The target is a bacterial group II intron maturase-specific domain-containing protein.

Target sequence: MLPTRNPLLKQSVAKFKNRMRKLTCRSWGVSNSYKVEKLNQLIRGWINYFKIGSMKTLCKELDSNIRYRLRMCIWKHWKTPQNRAENLIKLGMNKEDAYSIAYTGARIAHVCSGALNYVITNKRLASFGLVSMLDYYTERCVTC

Starting minibinder: NFSYEEAEEKRGEAFYLMIRFIRRVRKEGKVAEELVEKVRERIKEIAKGSEKLLKKYLKKFQEVIDILEEEVEEKRKAQ

The two are predicted to dock like this:
Amino acid sequence: MLPTRNPLLKQSVAKFKNRMRKLTCRSWGVSNSYKVEKLNQLIRGWINYFKIGSMKTLCKELDSNIRYRLRMCIWKHWKTPQNRAENLIKLGMNKEDAYSIAYTGARIAHVCSGALNYVITNKRLASFGLVSMLDYYTERCVTC
Amino acid sequence: NFSYEEAEEKRGEAFYLMIRFIRRVRKEGKVAEELVEKVRERIKEIAKGSEKLLKKYLKKFQEVIDILEEEVEEKRKAQ
Repeated sequence: MLPTRNPLLKQSVAKFKNRMRKLTCRSWGVSNSYKVEKLNQLIRGWINYFKIGSMKTLCKELDSNIRYRLRMCIWKHWKTPQNRAENLIKLGMNKEDAYSIAYTGARIAHVCSGALNYVITNKRLASFGLVSMLDYYTERCVTC
Repeated sequence: NFSYEEAEEKRGEAFYLMIRFIRRVRKEGKVAEELVEKVRERIKEIAKGSEKLLKKYLKKFQEVIDILEEEVEEKRKAQ
């Protein structure tokens, strides 16, 4: 059993973040589809347990964190620069830009991570099956 | 201020612009001040409405500039 309401939420968020990080860990060698399945189980279970009316900002923050980490898993799954460029092109990036991102190099690779938002959009992650915490919370937790 | 979803999209736009800048600098072999200013102005437009995001993106862009200036200088010395 978790302690009082405020300590409960802080501890629960920390546990959620730890589990989320494990599910999006690069050393976990499962498919990205399986990672999404497990993320959705975590998201739904956590929201169903913590239906508190002032959680919209928290859900938005956690959604952003999950999306960032899932994009990194997808990027790692593509492995080689050539495969990364090819997949970026399939997602609609022009050829020159895709190759530039894929072959950017280690010193500025962190810029690639942010640029992925442009093509691996929130809409595309949702189409891949990722549940939005905010949407799920709004649909189920706010009853009046 | 931007929603978290809007901020994610704006981050994508800003960082993608920086990727195009990196490609141009590597192709031309120099960090042209005119190009830097054009990119800076575009970043200001992308982050219009959030001083927090503007400061963050301009700081990131300066980091990119510094790395590329080192890269260009290293290539010049290797010649």

All structures and outcomes here come from computation, not from measurement.

## Trial 1: E5D

E5, in the binder's first helix, only grazes target R67 and N122. What does shortening this acid with E5D do?

Result: Predicted binding is about the same, so the starting design remains the current lead. D5 forms a salt bridge with R67 and a hydrogen bond to N122, but new contacts need not bring a gain.

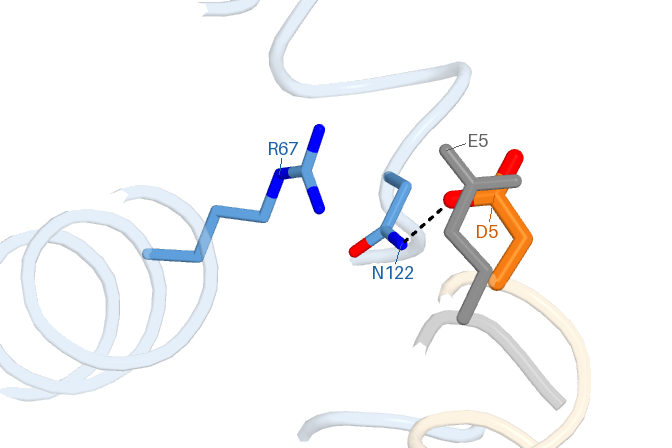
E5D near target R67 and N122, with the old side chain gray, the new one orange and target residues blue. Here and below, any dashes link polar atoms that lie close in one sampled model; the discussion ignores those that don't recur across predictions.

## Trial 2: Y16L

Binder Y16, also in helix 1, lies against target M93, D97, I101 and Y118 and hydrogen-bonds to D97. How does the smaller, nonpolar side chain of Y16L fare?

Result: The mutant is predicted to bind more tightly and becomes the current lead. L16 keeps only the packing with D97 and Y118. Leucine may fit this space more comfortably than a bulky ring.

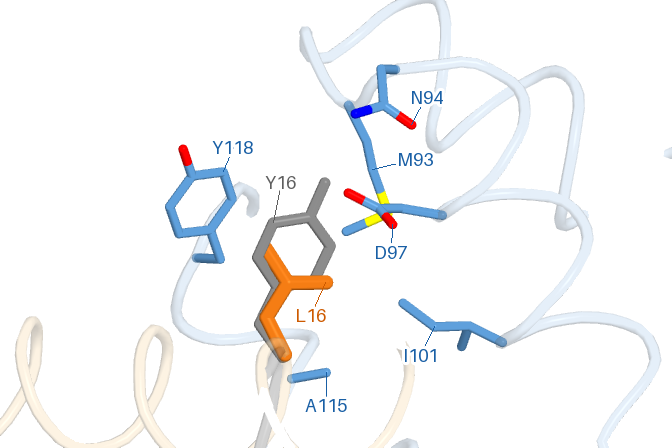
Y16L among target M93, D97, I101 and Y118.

## Trial 3: F15G

Neighboring F15 rests on target V111, G114 and A115. What happens when F15G removes its side chain?

Result: The mutation is predicted to be neutral and is not kept. G15 just brushes target C112 and A115. The ring apparently adds little, though the contacts do not show why.

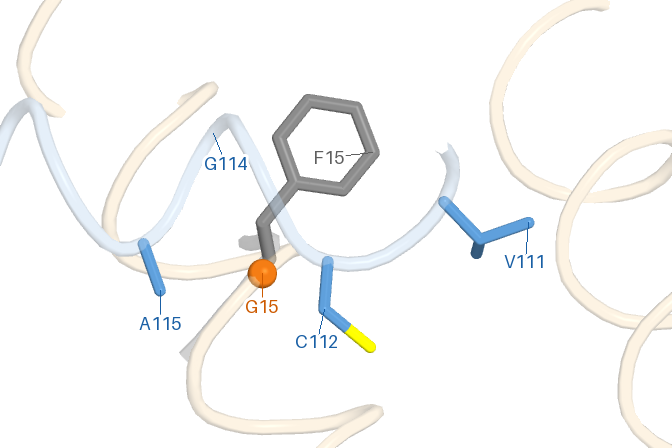
F15G facing target V111, C112, G114 and A115.

## Trial 4: R20Y

R20, in binder helix 1, packs against target D97 and forms a salt bridge with it. What follows from R20Y?

Result: Predicted binding is far weaker, and the mutation is dropped. The binder can no longer be placed reliably, so new contacts are unknown. Losing the charge pair, adding a rigid ring, or both may be responsible.

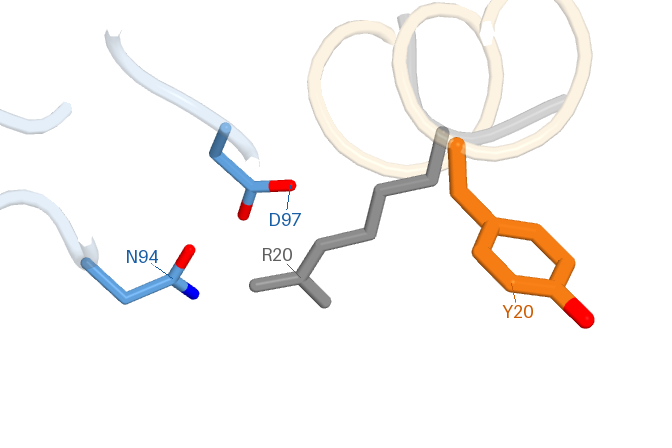
R20Y beside target N94 and D97.

## Trial 5: L16F + R23E

Binder L16 touches target D97 and Y118. Farther along the helix, R23 forms salt bridges with target E96 and D97 and hydrogen bonds to S100 and the E96 backbone. What does L16F + R23E do?

Result: The pair is predicted to bind much worse and is discarded. No dependable model of the complex emerges. E23 may be repelled by the target's acids and F16 may be too bulky, but their effects cannot be separated.

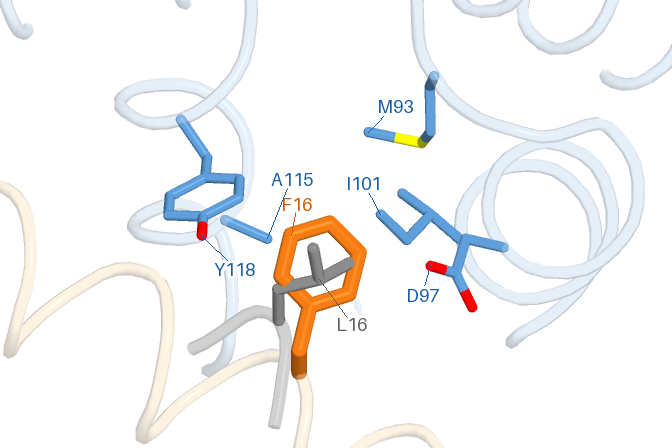
L16F among target M93, D97, I101 and Y118.

## Trial 6: R26Q

Binder R26, late in helix 1, hydrogen-bonds to the backbone of target T104. How does the shorter, uncharged residue of R26Q compare?

Result: It is predicted to diminish binding, so R26 stays. Q26 hardly reaches target T104 and I108, suggesting that arginine's length is needed for the hydrogen bond.

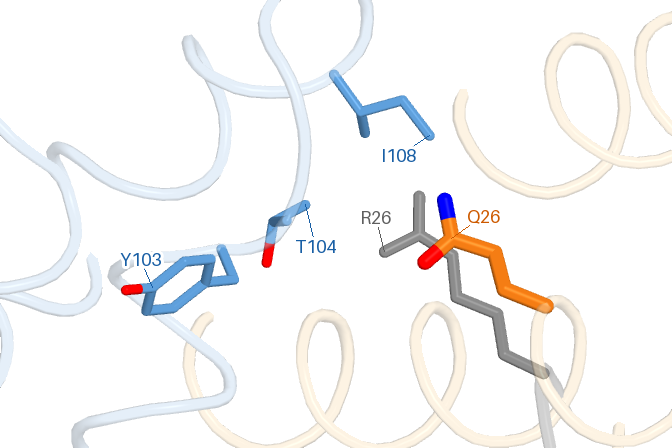
R26Q near target Y103, T104 and I108.

## Trial 7: F15Y

Binder F15 still covers target V111, G114 and A115. What comes of adding a hydroxyl with F15Y?

Result: Predicted binding is essentially unchanged, and F15 stays. Y15 lies against G114 and A115 but loses V111. Together with F15G, this suggests a tolerant position.

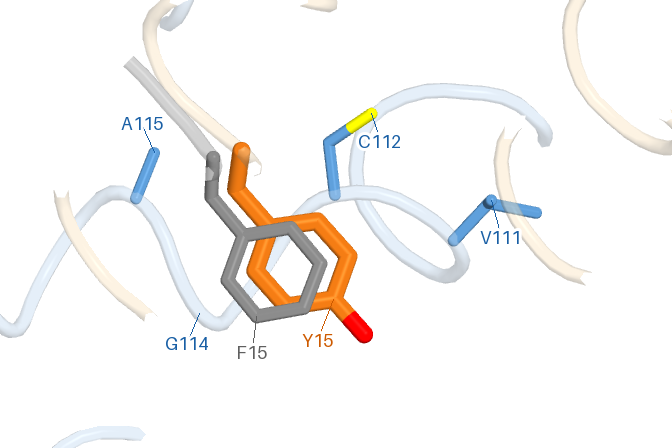
F15Y facing target V111, C112, G114 and A115.

## Trial 8: Y4A

Y4, near the start of binder helix 1, leans on target K60. What is the effect of trimming it with Y4A?

Result: Y4A is predicted to boost binding and joins the current lead. A4 still touches target K60, and binder E8 regains earlier packing against target S64. Removing the ring may let this end of the helix settle closer.

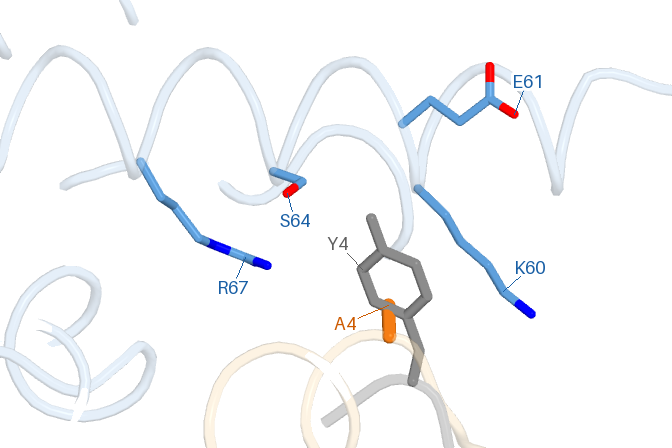
Y4A near target K60, E61, S64 and R67.

## Trial 9: A4P + I22V

In binder helix 1, A4 touches target K60 and I22 touches target I108. How does A4P + I22V fare?

Result: The pair is predicted to bind better, and both mutations enter the current lead. P4 and V22 keep those partners. Binder I19 gains target T104, binder K60 gains target V111, and binder E8 trades contacts with target S64, R67 and N122 for a hydrogen bond to N117. Proline often suits a helix's first turn, and valine may allow a closer approach, but neither can be credited alone.

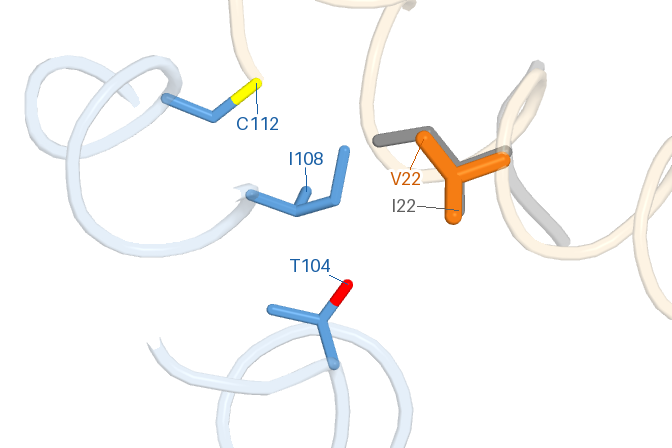
I22V near target T104, I108 and C112.

## Trial 10: Y57L

Y57, in binder helix 3, has no stable contact with the target. Does Y57L make a difference?

Result: The mutation is predicted to be neutral and is set aside. L57 likewise stays off the target, which probably explains the outcome.

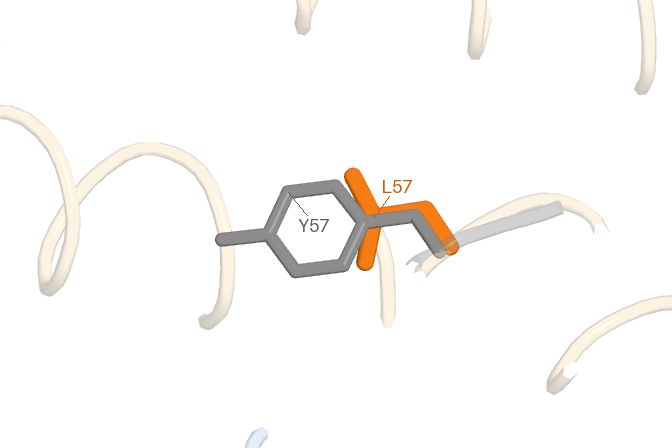
Y57L, with no target residue close enough to draw.

## Trial 11: F61L

Binder F61, a turn farther along, also makes no lasting target contact. What about F61L?

Result: The design is predicted to bind about as well, and F61 stays. L61 finds no partner on the target either, and the modelled fold seems to accept a smaller hydrophobic residue here.

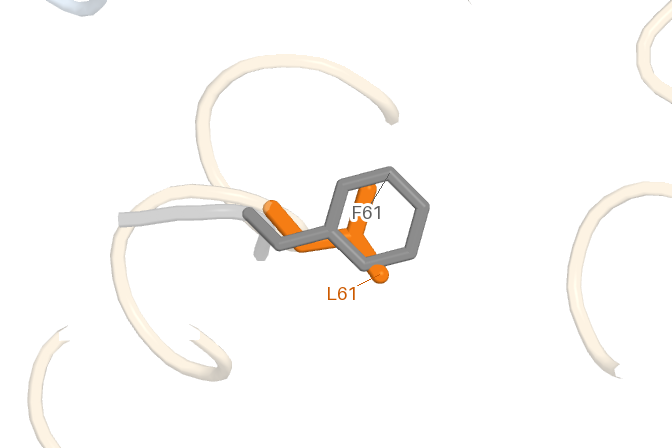
F61L, with no target residue within drawing range.

## Trial 12: N1D + F15G

N1, at the binder's loop-like tip, has no regular target partner, while F15 now covers target V111, C112, G114 and A115. What does N1D + F15G do?

Result: Predicted binding holds level, and neither mutation is kept. D1 stays free of the target and G15 only skims it. New contacts from binder L16 to target A115 and from binder K60 to the target V111 backbone may offset the missing ring.

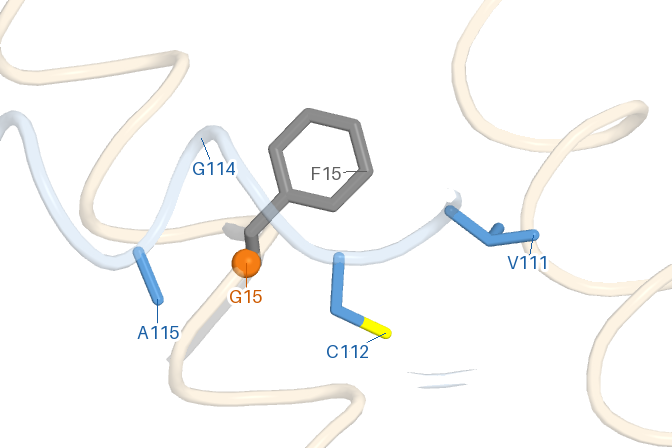
F15G opposite target V111, C112, G114 and A115.

## Trial 13: E5D + F15G

Binder E5 now lacks a consistent partner, and F15 occupies the same target patch. What happens with E5D + F15G?

Result: The combination is predicted to be neutral, as each mutation was alone, and is not adopted. D5 hydrogen-bonds to target N122. G15 makes little contact, but binder L16 picks up target M93 and A115, perhaps compensating.

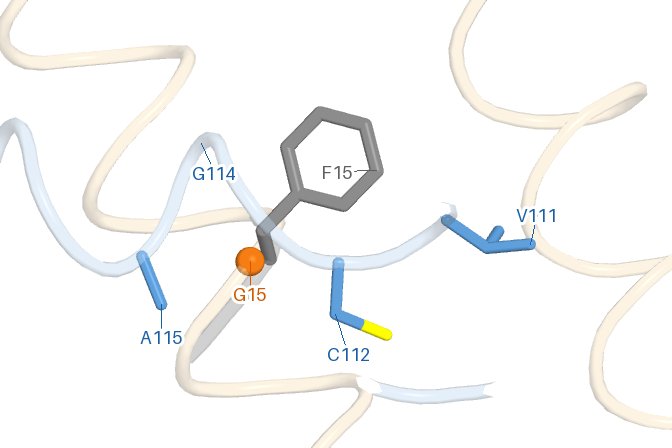
F15G beside target V111, C112, G114 and A115.

## Trial 14: E70Q

E70, in binder helix 3, forms a salt bridge with target R107. What if E70Q removes the charge?

Result: Predicted binding is about the same, so E70 stays. Q70 hydrogen-bonds to R107, and the charge pairing seems dispensable.

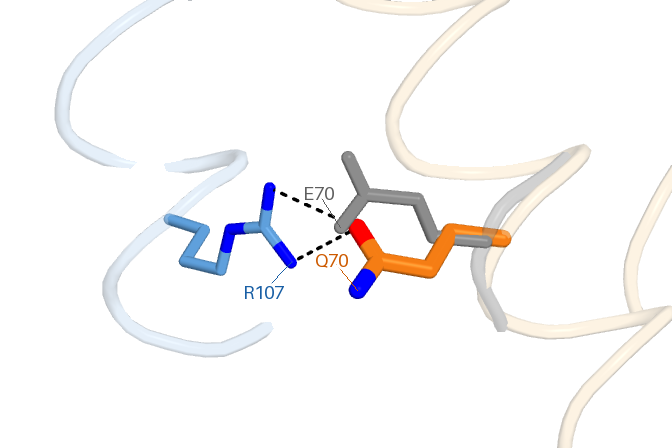
E70Q next to target R107.

## Trial 15: R11E

R11, in binder helix 1, lies against target G114 and N117. How does reversing its charge with R11E play out?

Result: The mutant is predicted to bind similarly and is not kept. E11 still touches G114 and hydrogen-bonds to N117. Both partners are uncharged, which may explain the indifference.

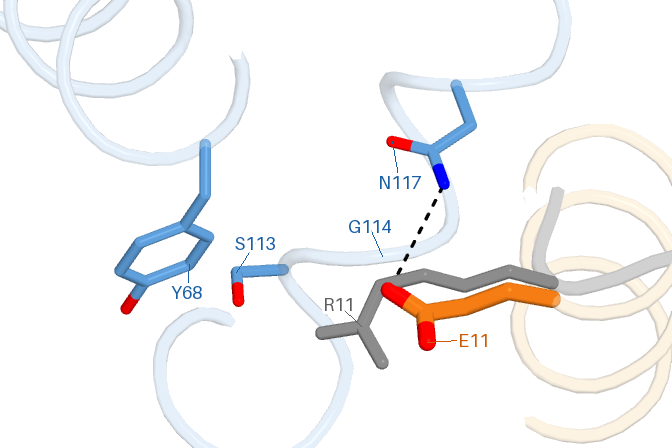
R11E near target Y68, S113, G114 and N117.

## Trial 16: E70N

Binder E70 is still paired with target R107. What does the shorter amide of E70N do?

Result: E70N is predicted to be neutral, leaving the current lead unchanged. N70 has no persistent target contact, so this link to R107 probably contributes little, perhaps because water competes for it.

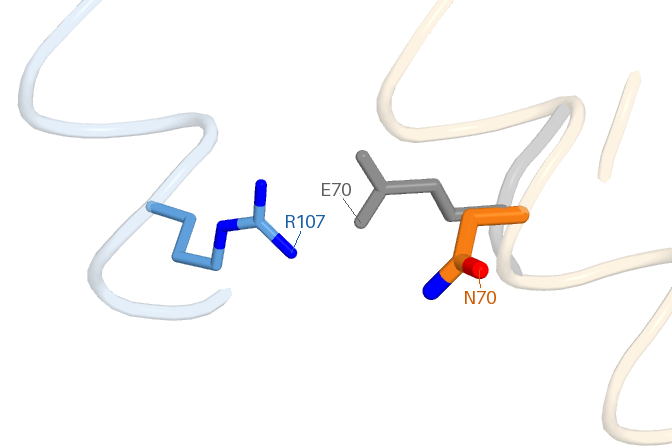
E70N near target R107.

## Trial 17: R11A + R23V

Binder R11 touches target G114 and N117, while R23 pairs with target E96 and D97 and hydrogen-bonds to S100. How does R11A + R23V fare?

Result: Predicted binding hardly moves, and the pair is not kept. A11 and V23 only graze the target, while binder E8 shifts toward target T121 and N122. The R23 salt bridges thus look dispensable here, hinting that trial 5 suffered from what it added more than from what it removed.

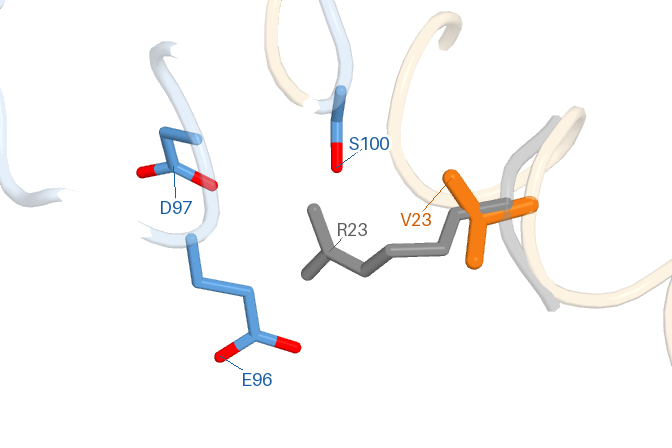
R23V facing target E96, D97 and S100.

## The final design

The best design is the lead from trial 9. It carries Y4P + Y16L + I22V, has a confidently modelled interface and is predicted to bind far more tightly than the start.

Final sequence: NFSPEEAEEKRGEAFLLMIRFVRRVRKEGKVAEELVEKVRERIKEIAKGSEKLLKKYLKKFQEVIDILEEEVEEKRKAQ

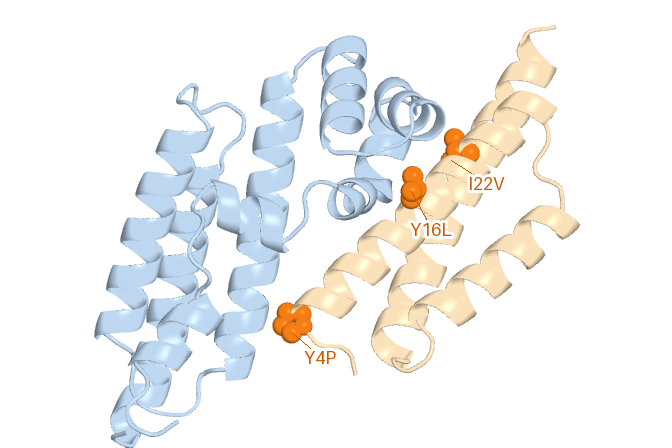
The final complex, with the target pale blue, the binder pale orange and the changed side chains as orange spheres.

## What this target wants

Binder helix 1 carries most of the modelled interface, and the predictions favor compact, nonpolar side chains along it. Leucine is preferred to tyrosine at position 16, against target D97 and Y118. Alanine is preferred to tyrosine at position 4, by target K60, and P4 with V22, which meets target I108, improves on that.

The clearest polar preferences are for binder R20, paired with target D97, and R26, reaching the target T104 backbone. The predictions argue against tyrosine at 20, glutamine at 26, and L16F + R23E, which brings an acid toward target E96 and D97.

Other contacts are modelled but never tested by mutation. Binder E8 engages target S64, R71 and N117, and I19 lies against target S100, I101, T104 and C112. From helix 3, V64 and I67 add hydrophobic contact with target V111 and I108, respectively.

Binder positions 5, 11, 15, 57, 61 and 70 tolerate the substitutions tried, as do D1 and V23 in their combinations. Overall, the predictions favor a close fit and well-placed arginines over extra bulk or additional polar contacts.